# An antibody Fv against a fungal IF5A C-terminal domain

A lysine juts from a helix of the target and settles between aspartates of the antibody light chain. More charged residues surround it, and a hydrophobic patch lies farther along the helix. The target is a translation elongation factor IF5A C-terminal domain-containing protein from Rachicladosporium.

Target: MADEAQPVDRKRELQLSTLKDDGTLVLLNPDGSTYDDLKLPDNDTGKRIKKLYDLGHIFNVVVQTDDNGKDEVVDVVGTS

Starting Fv: VH: QVQLQESGAEVMKPGASVKISCKATGYTSSGDVMEWVKQRPGHGLEWIGEIFLTFNGKYYNEKFKGKATFTADTSSNTAYMQLSSLTSEDSAVYYCARDYKDYSYWGQGTTLTVSS VL: DIELTQSPATLSVTPGDSVSLSCRASQSVSNDLHWYQQKSHESPRLLIKYATNLMSGIPSRFSGSGSGTDFTLSINSVETEDFGMYFCQQDSDNITTFGGGTKLEIK

Computed backbone of the complex, before any changes:
Amino acid sequence: MADEAQPVDRKRELQLSTLKDDGTLVLLNPDGSTYDDLKLPDNDTGKRIKKLYDLGHIFNVVVQTDDNGKDEVVDVVGTS
Amino acid sequence: QVQLQESGAEVMKPGASVKISCKATGYTSSGDVMEWVKQRPGHGLEWIGEIFLTFNGKYYNEKFKGKATFTADTSSNTAYMQLSSLTSEDSAVYYCARDYKDYSYWGQGTTLTVSS
Amino acid sequence: DIELTQSPATLSVTPGDSVSLSCRASQSVSNDLHWYQQKSHESPRLLIKYATNLMSGIPSRFSGSGSGTDFTLSINSVETEDFGMYFCQQDSDNITTFGGGTKLEIK
């Protein structure tokens, strides 16, 4: 039996805990575990994440998973 | 198409307060920021500060702390800047602006004249 | 605070001339330097973002160059609608700073 296909593109919002000096984003999963595989993107989104972090705001990073299971940072949103 | 529409020109007496509005139409995005800029006739542009429309975040140029106060009404997509204790030095054109990703939009400017 | 010094203060040219406008930062701003045009009685218009990126709808006669502390806006064959004020702006340190401007006027 083939497994059911995962959604082609999916987004999840993970709170940013720490931005390390090397650009590593330490994100919080809903269960409280950390996810630190991603770097600050070199684009407008990355510049905005760094600005919000430097200003001391609490916010979520939008992570999008492609068909190959590769994650990338695509946006920033406020916590609700 | 995104448009920033500011409130109309104001003539005020010294010591008064004024509130300038900036309504964004045609676009809304989480995490957007609204910039406020002052321009006196014949002078350059001065950054007053910024407010994050969907965040409770405000940041002021030190020169304008105590002079400017930012607020926003996210339900109407409107940002506000209040200027207090007006003097003739506050006479200027005031702009709101948004510059996010590939967007650059400016309001039409609000002319404030402070005279006795 | 990072200071931006624009030169010259005024540049008088005839249509068809090619010009370069300078913006110098007091410390490195990397590529976080942007160029605006402001015509009389109008709001500023973004021409170039991140030192070199020409905005959509801006004529290709405009170009930007530089990084770090020295930046140049070039206008190839100035047209009559190009006269006005030009400002550089930086935001590399979470504080926005504008240069004093260069006035491009008809000779």

Every structure here is modelled, and every binding outcome is a prediction drawn from those models, not a measurement. Numbering is sequential along each chain. HC and LC mark heavy- and light-chain residues, and unprefixed residues belong to the target.

That lysine is Lys47, and its partners are LC Asp32 and LC Asp91. Nearby, HC Glu50 pairs with Lys51 and LC Lys49 with Asp44, while HC Phe52 and HC Phe55 cover the patch around Leu52. This design is our first baseline.

## Round 1

HC Tyr100Lys and HC Asp102Tyr come together. The tyrosine lies against Arg48 and hydrogen-bonds to Asp75, while the aspartate has no stable contact. The variant is a drop, predicted to bind worse. It has no reliable pose, but a lysine beside Arg48 plausibly trades packing for repulsion.

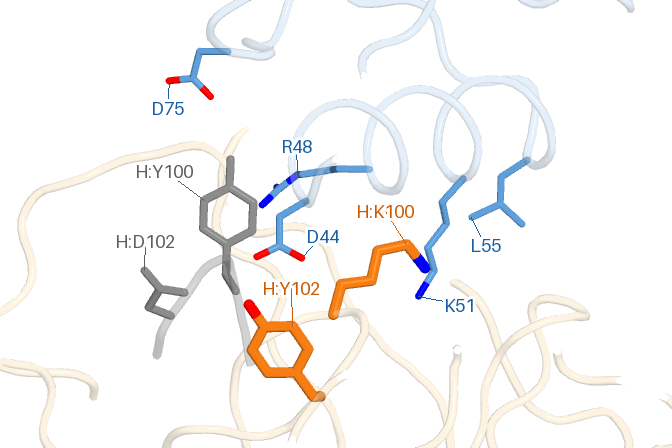
HC Tyr100Lys and HC Asp102Tyr laid onto the earlier pose near Asp44, Arg48 and Asp75, with old side chains gray, new ones orange and target residues blue. Here and below, any dashes link polar atoms that lie close in one sampled model; the text counts only contacts that most of the models share.

## Round 2

HC Lys101Tyr replaces a lysine that grazes Asp44, Thr45, Val74 and Asp75. Against the baseline, it ranks about equally for predicted binding and is not kept. The tyrosine cannot be placed with confidence, so contacts offer no explanation.

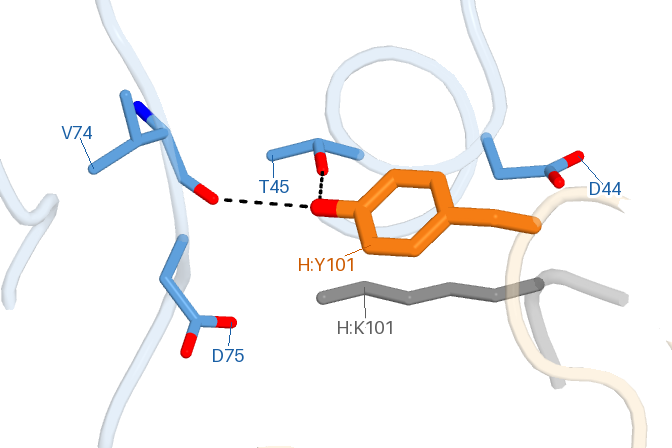
HC Lys101Tyr with Asp44, Thr45, Val74 and Asp75.

## Round 3

LC Asn31Lys changes a CDR-L1 residue with no lasting target contact. The variant shows improved predicted binding and becomes the baseline. The lysine makes no steady contact either. Longer-range attraction to Asp42 and Asp44 is possible, but that is conjecture.

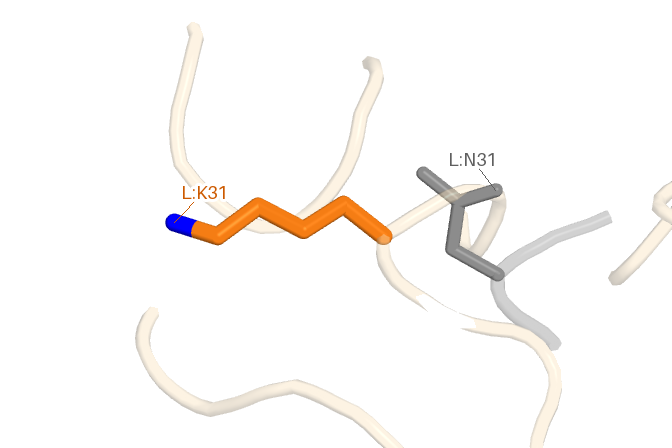
LC Asn31Lys, with no target residue near enough to draw.

## Round 4

LC Tyr50Phe removes the hydroxyl from a residue that rests on Asp44 and Lys47 and hydrogen-bonds to the side chain and backbone of Asp44. The prediction is no gain, no loss, and the tyrosine stays. Phenylalanine keeps the packing and adds Asn43, while HC Ser30 meets Val77. Either the hydrogen bonds are worth little or the new packing offsets their loss.

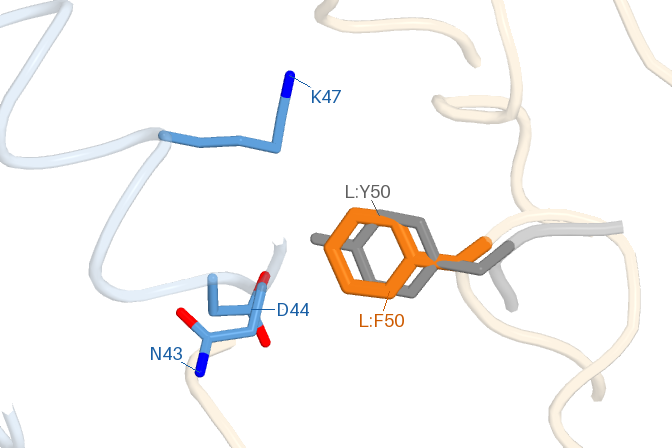
LC Tyr50Phe with Asn43, Asp44 and Lys47.

## Round 5

This round combines HC Ser30Asn, HC Gly57Thr and HC Tyr100Leu. The serine brushes Asp75, Val76 and Val77, the glycine brushes His57, and the tyrosine has no stable contact in this baseline. The variant ranks lower for predicted binding and is set aside. Without a trustworthy pose, we cannot apportion the loss.

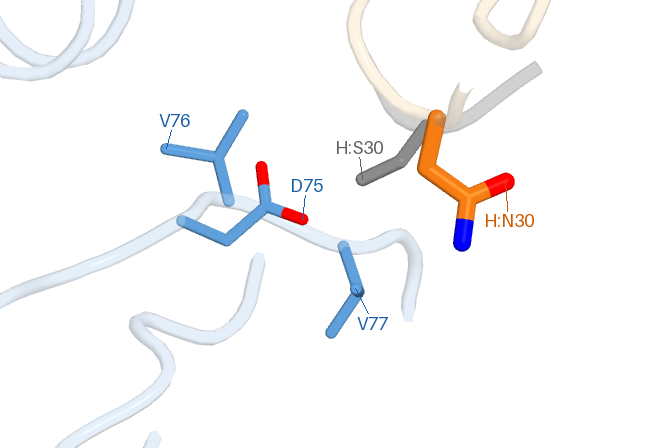
HC Ser30Asn with Asp75, Val76 and Val77.

## Round 6

HC Gly31Asp is paired with HC Phe55Leu. The glycine backbone hydrogen-bonds to Arg48, and the phenylalanine nestles among Leu52, Phe59, Val77 and Gly78. The variant shows reduced predicted binding, so the baseline holds. Its pose is uncertain. Leucine may cover the hydrophobic patch less fully than a ring, though the pairing prevents a firm assignment.

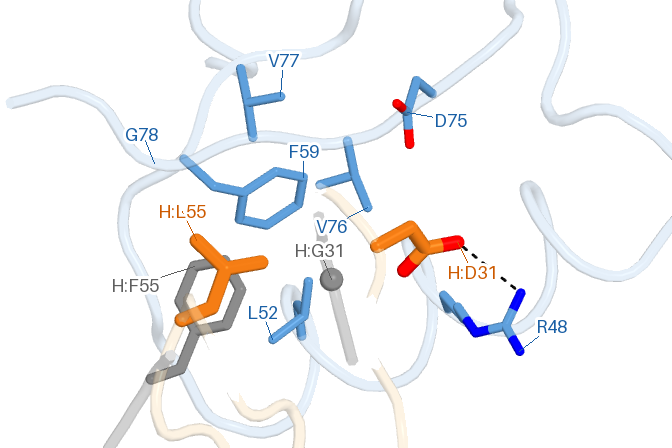
HC Phe55Leu and HC Gly31Asp with Arg48, Leu52, Phe59, Val77 and Gly78.

## Round 7

LC Tyr50Phe returns alongside LC Asp91Lys. The tyrosine engages Asp44 and Lys47, and the aspartate forms a salt bridge with Lys47. This one is a drop, with weaker binding expected. No dependable pose emerges, but the phenylalanine alone is neutral, so suspicion falls on the charge reversal, which would set lysine against lysine.

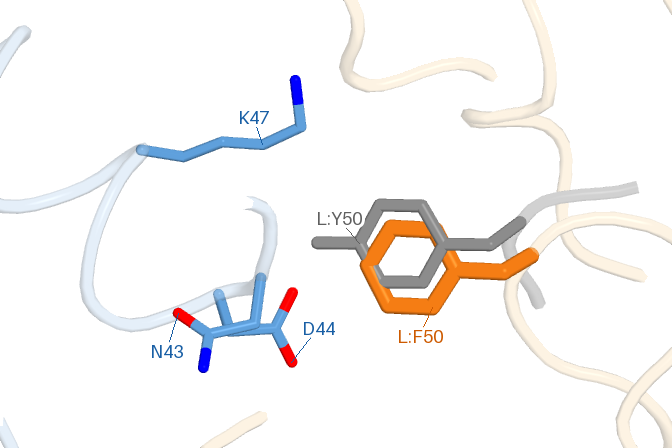
LC Tyr50Phe beside Asn43, Asp44 and Lys47.

## Round 8

LC Asp32Leu replaces the other aspartate that sits against Lys47 in a salt bridge. Compared with the baseline, it ranks lower for predicted binding and is discarded. The pose is unresolved, but leucine is similar in size and uncharged, which points to the missing carboxylate.

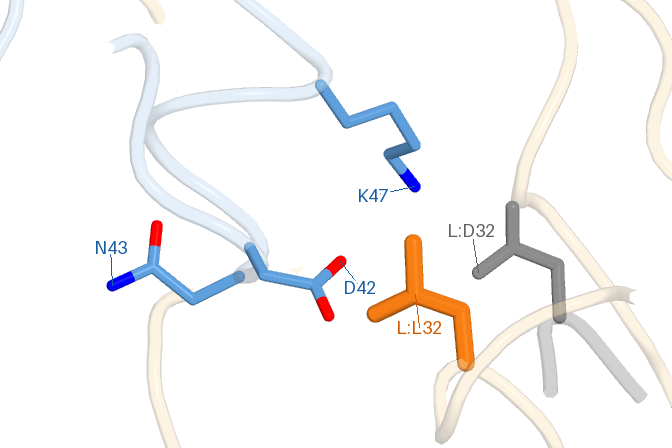
LC Asp32Leu with Asp42, Asn43 and Lys47.

## Round 9

HC Gly57Asn and LC Asp32Gly alter the glycine skimming His57 and that same partner of Lys47. The variant shows greatly reduced predicted binding and is not kept. Neither new residue can be placed reliably. Losing the salt bridge probably hurts again, and the steeper fall could reflect a looser CDR-L1, the new asparagine, or both.

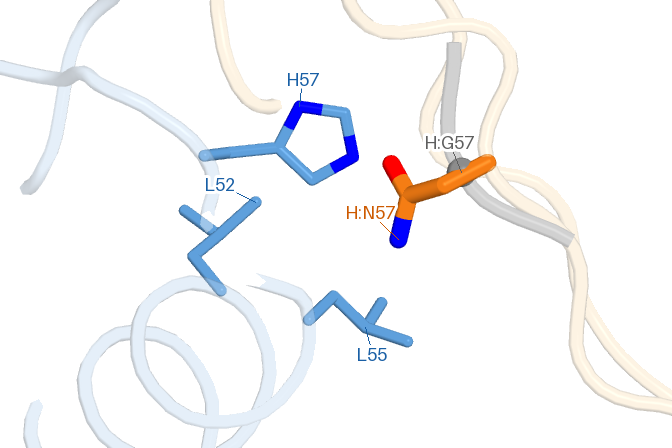
HC Gly57Asn with Leu52, Leu55 and His57.

## Round 10

Here HC Lys58Ile joins LC Tyr50Lys and LC Asp91Tyr. The original lysine has no steady contact, the tyrosine lies across Asp44 and Lys47, and the aspartate pairs with Lys47. The variant is a drop, predicted to bind far worse. There is no convincing pose, but Lys47 would lose an acidic partner and gain a positive neighbour, a likely part of the damage.

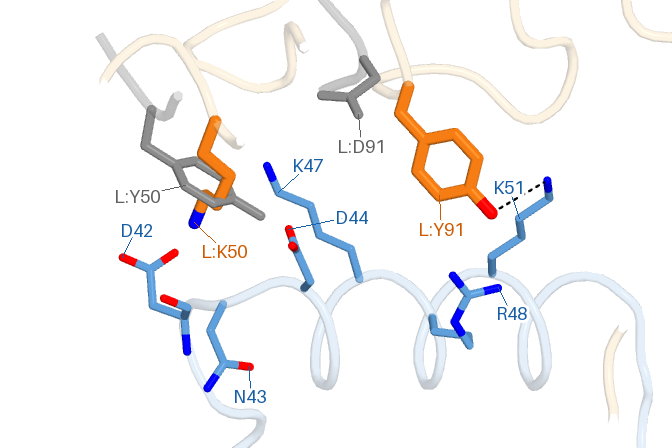
LC Tyr50Lys and LC Asp91Tyr with Asp44, Lys47, Arg48 and Lys51.

## Round 11

The substitutions are HC Gly31Asp, HC Tyr59Asn and HC Asp99Tyr. HC Gly31 and HC Asp99 hydrogen-bond to Arg48 through their backbones, and HC Tyr59 leans on Lys51 and Leu55. The variant ranks about level for predicted binding, leaving the baseline in place.

HC Asp31 now forms a salt bridge with Arg48, but HC Asn59 retains only Leu55 and HC Tyr99 has no stable contact. Gains and losses may cancel. Since the new aspartate can be accommodated, HC Phe55Leu looks the likelier cause in round 6.

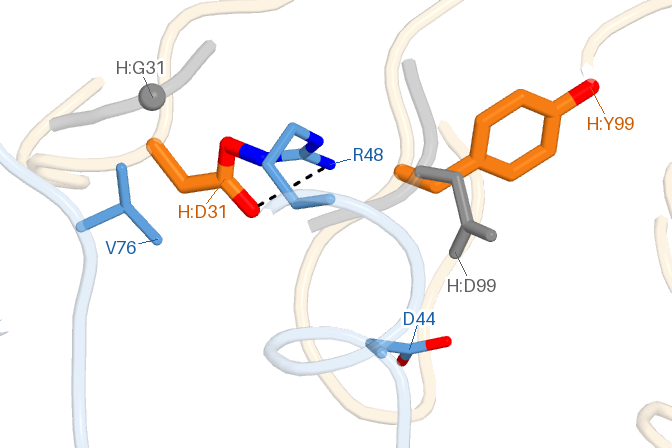
HC Gly31Asp and HC Asp99Tyr with Asp44, Arg48 and Val76.

## Round 12

HC Gly57Ser, HC Tyr59Glu and HC Asp99Glu change the glycine near His57, the ring on Lys51 and Leu55, and the aspartate whose backbone bonds to Arg48. The variant shows reduced computed binding and is set aside.

The serine hydrogen-bonds to His57, but HC Glu59 scarcely reaches Leu55 and HC Glu99 sits close to Asp44. LC Tyr50 also shifts its packing from Asp44 to Asn43. Lost packing and repulsion between acids probably outweigh the new bond.

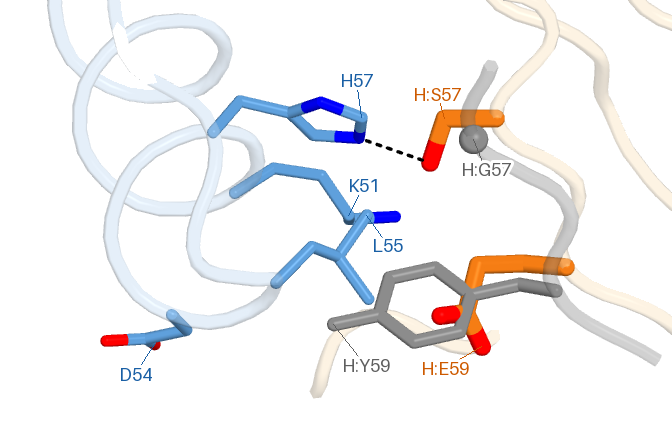
HC Gly57Ser and HC Tyr59Glu with Lys51, Asp54, Leu55 and His57.

## Round 13

LC Tyr50Glu puts an acid in place of the ring spanning Asp44 and Lys47. It is a drop, predicted to bind worse, and its pose is uncertain. With phenylalanine tolerated here, the ring seems to be what matters, and Asp44 may also repel the glutamate.

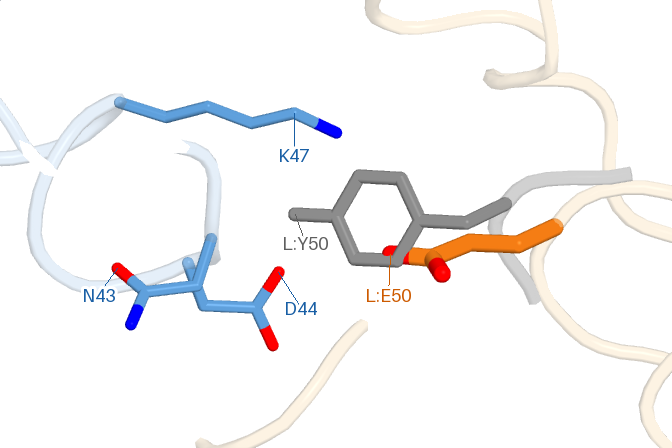
LC Tyr50Glu with Asn43, Asp44 and Lys47.

## Round 14

HC Thr54Tyr comes with HC Lys101Gly. The threonine has no persistent contact, while in this baseline the lysine forms a salt bridge with Asp75. The variant ranks far higher for predicted binding, and both substitutions carry forward.

HC Tyr54 rests on Gly78, and HC Gly101 just reaches Asp44. Elsewhere, HC Tyr59 gains a hydrogen bond to the Lys51 backbone, LC Tyr50 picks up Asn43, and LC Asp32 comes near the like-charged Asp42. Added aromatic surface and a more pliable CDR-H3 may let the Fv seat better despite the lost salt bridge, but neither substitution is tested alone.

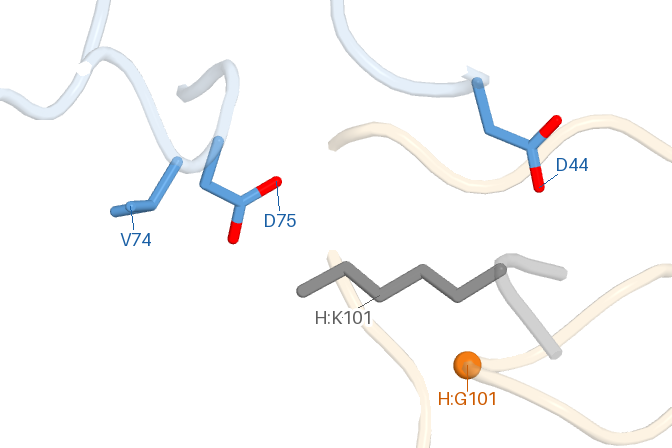
HC Lys101Gly with Asp44, Val74 and Asp75.

## Round 15

This round brings HC Asn56Gly, HC Asp99Thr and HC Asp102Asn. Of the old residues, only HC Asp99 engages the target, bonding to Arg48 through its backbone while its charge lies close to Asp44. The variant shows improved predicted binding and becomes the baseline.

HC Thr99 lightly touches Asp44, and the other new residues make no steady contact. HC Val33 now packs against Arg48, HC Phe55 against His57 and HC Tyr100 against Asp44. Relief of repulsion near Asp44 is a reasonable inference, consistent with round 12. Round 11 also removes this charge, without net gain, so the replacement or its companions must matter too.

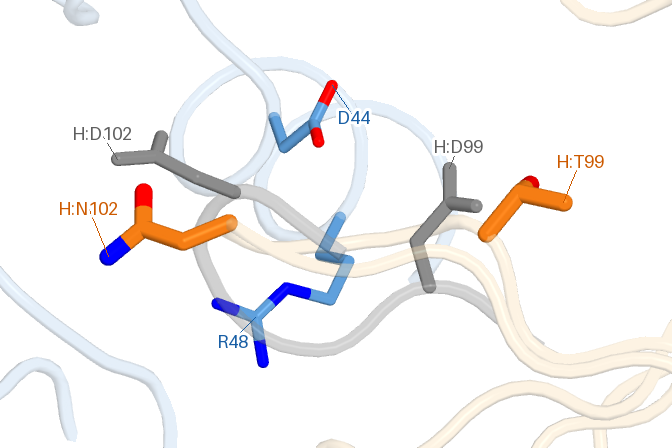
HC Asp99Thr and HC Asp102Asn with Asp44 and Arg48.

## Round 16

HC Val33Leu, HC Gly57Ala and LC Val29Ile each add a carbon. HC Val33 sits against Arg48, the glycine grazes Leu55 and His57, and LC Val29 has no stable target contact. The variant is a drop, predicted to bind far worse.

The leucine still meets Arg48 and the alanine packs against His57, but the hydrogen bonds from HC Tyr100 to Lys51 and from LC Asn94 to Asp54 disappear. The extra bulk may nudge neighbouring loops out of position.

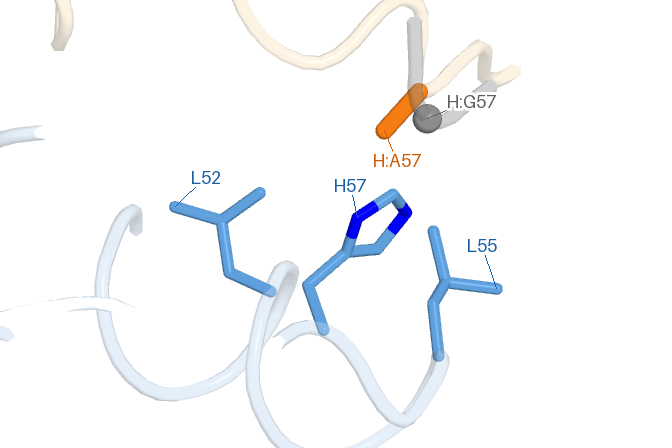
HC Gly57Ala with Leu52, Leu55 and His57.

## Round 17

HC Ser30Thr accompanies HC Gly57Ala. The serine hydrogen-bonds to the Gly78 backbone, and the glycine skims Leu55 and His57. Against the baseline, the variant ranks about equally for predicted binding and is not adopted.

Threonine keeps the bond, alanine meets His57 and HC Phe55 gains Val77, while LC Asn94 again loses its bond to Asp54. The alanine and that loss thus seem tolerable, implicating one or both valine substitutions in round 16.

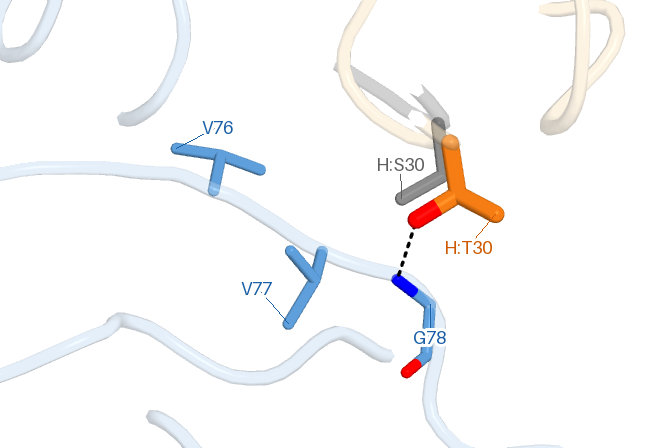
HC Ser30Thr with Val76, Val77 and Gly78.

## The best design

The round 15 variant is the best overall, with a confidently modelled interface and far better predicted binding than the start. It carries LC Asn31Lys, HC Thr54Tyr, HC Asn56Gly, HC Asp99Thr, HC Lys101Gly and HC Asp102Asn.

Final Fv: VH: QVQLQESGAEVMKPGASVKISCKATGYTSSGDVMEWVKQRPGHGLEWIGEIFLYFGGKYYNEKFKGKATFTADTSSNTAYMQLSSLTSEDSAVYYCARTYGNYSYWGQGTTLTVSS VL: DIELTQSPATLSVTPGDSVSLSCRASQSVSKDLHWYQQKSHESPRLLIKYATNLMSGIPSRFSGSGSGTDFTLSINSVETEDFGMYFCQQDSDNITTFGGGTKLEIK

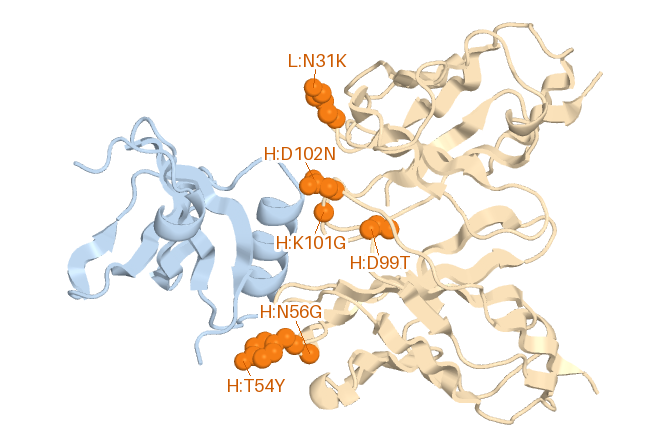
The final complex, with the target pale blue, the binder pale orange and side chains that differ from the start as orange spheres.

## What this target wants

The predictions favor acids at LC 32 and LC 91 to hold Lys47, and an aromatic ring at LC 50 across Asp44 and Lys47, with its hydroxyl optional. The salt bridges from HC Glu50 to Lys51 and from LC Lys49 to Asp44 remain in the final model, though no round tests them.

Around Leu52, Leu55, Phe59 and Gly78, the models favor aromatic cover from HC Phe52, HC Tyr54, HC Phe55 and HC Tyr59. In CDR-H3 they favor HC Tyr100, lying on Asp44 and Arg48 and bonding to Lys51, flanked by small, neutral residues. These preferences rest on contacts and combined substitutions, so they are less certain individually.

The predictions argue against stripping Lys47 of its acidic partners, adding negative charge beside Asp44, trading interface rings for charged or aliphatic side chains, and enlarging HC Val33 and LC Val29 together. Opposite charges sit close together on this helix, so judge each charged side chain against all of its neighbours.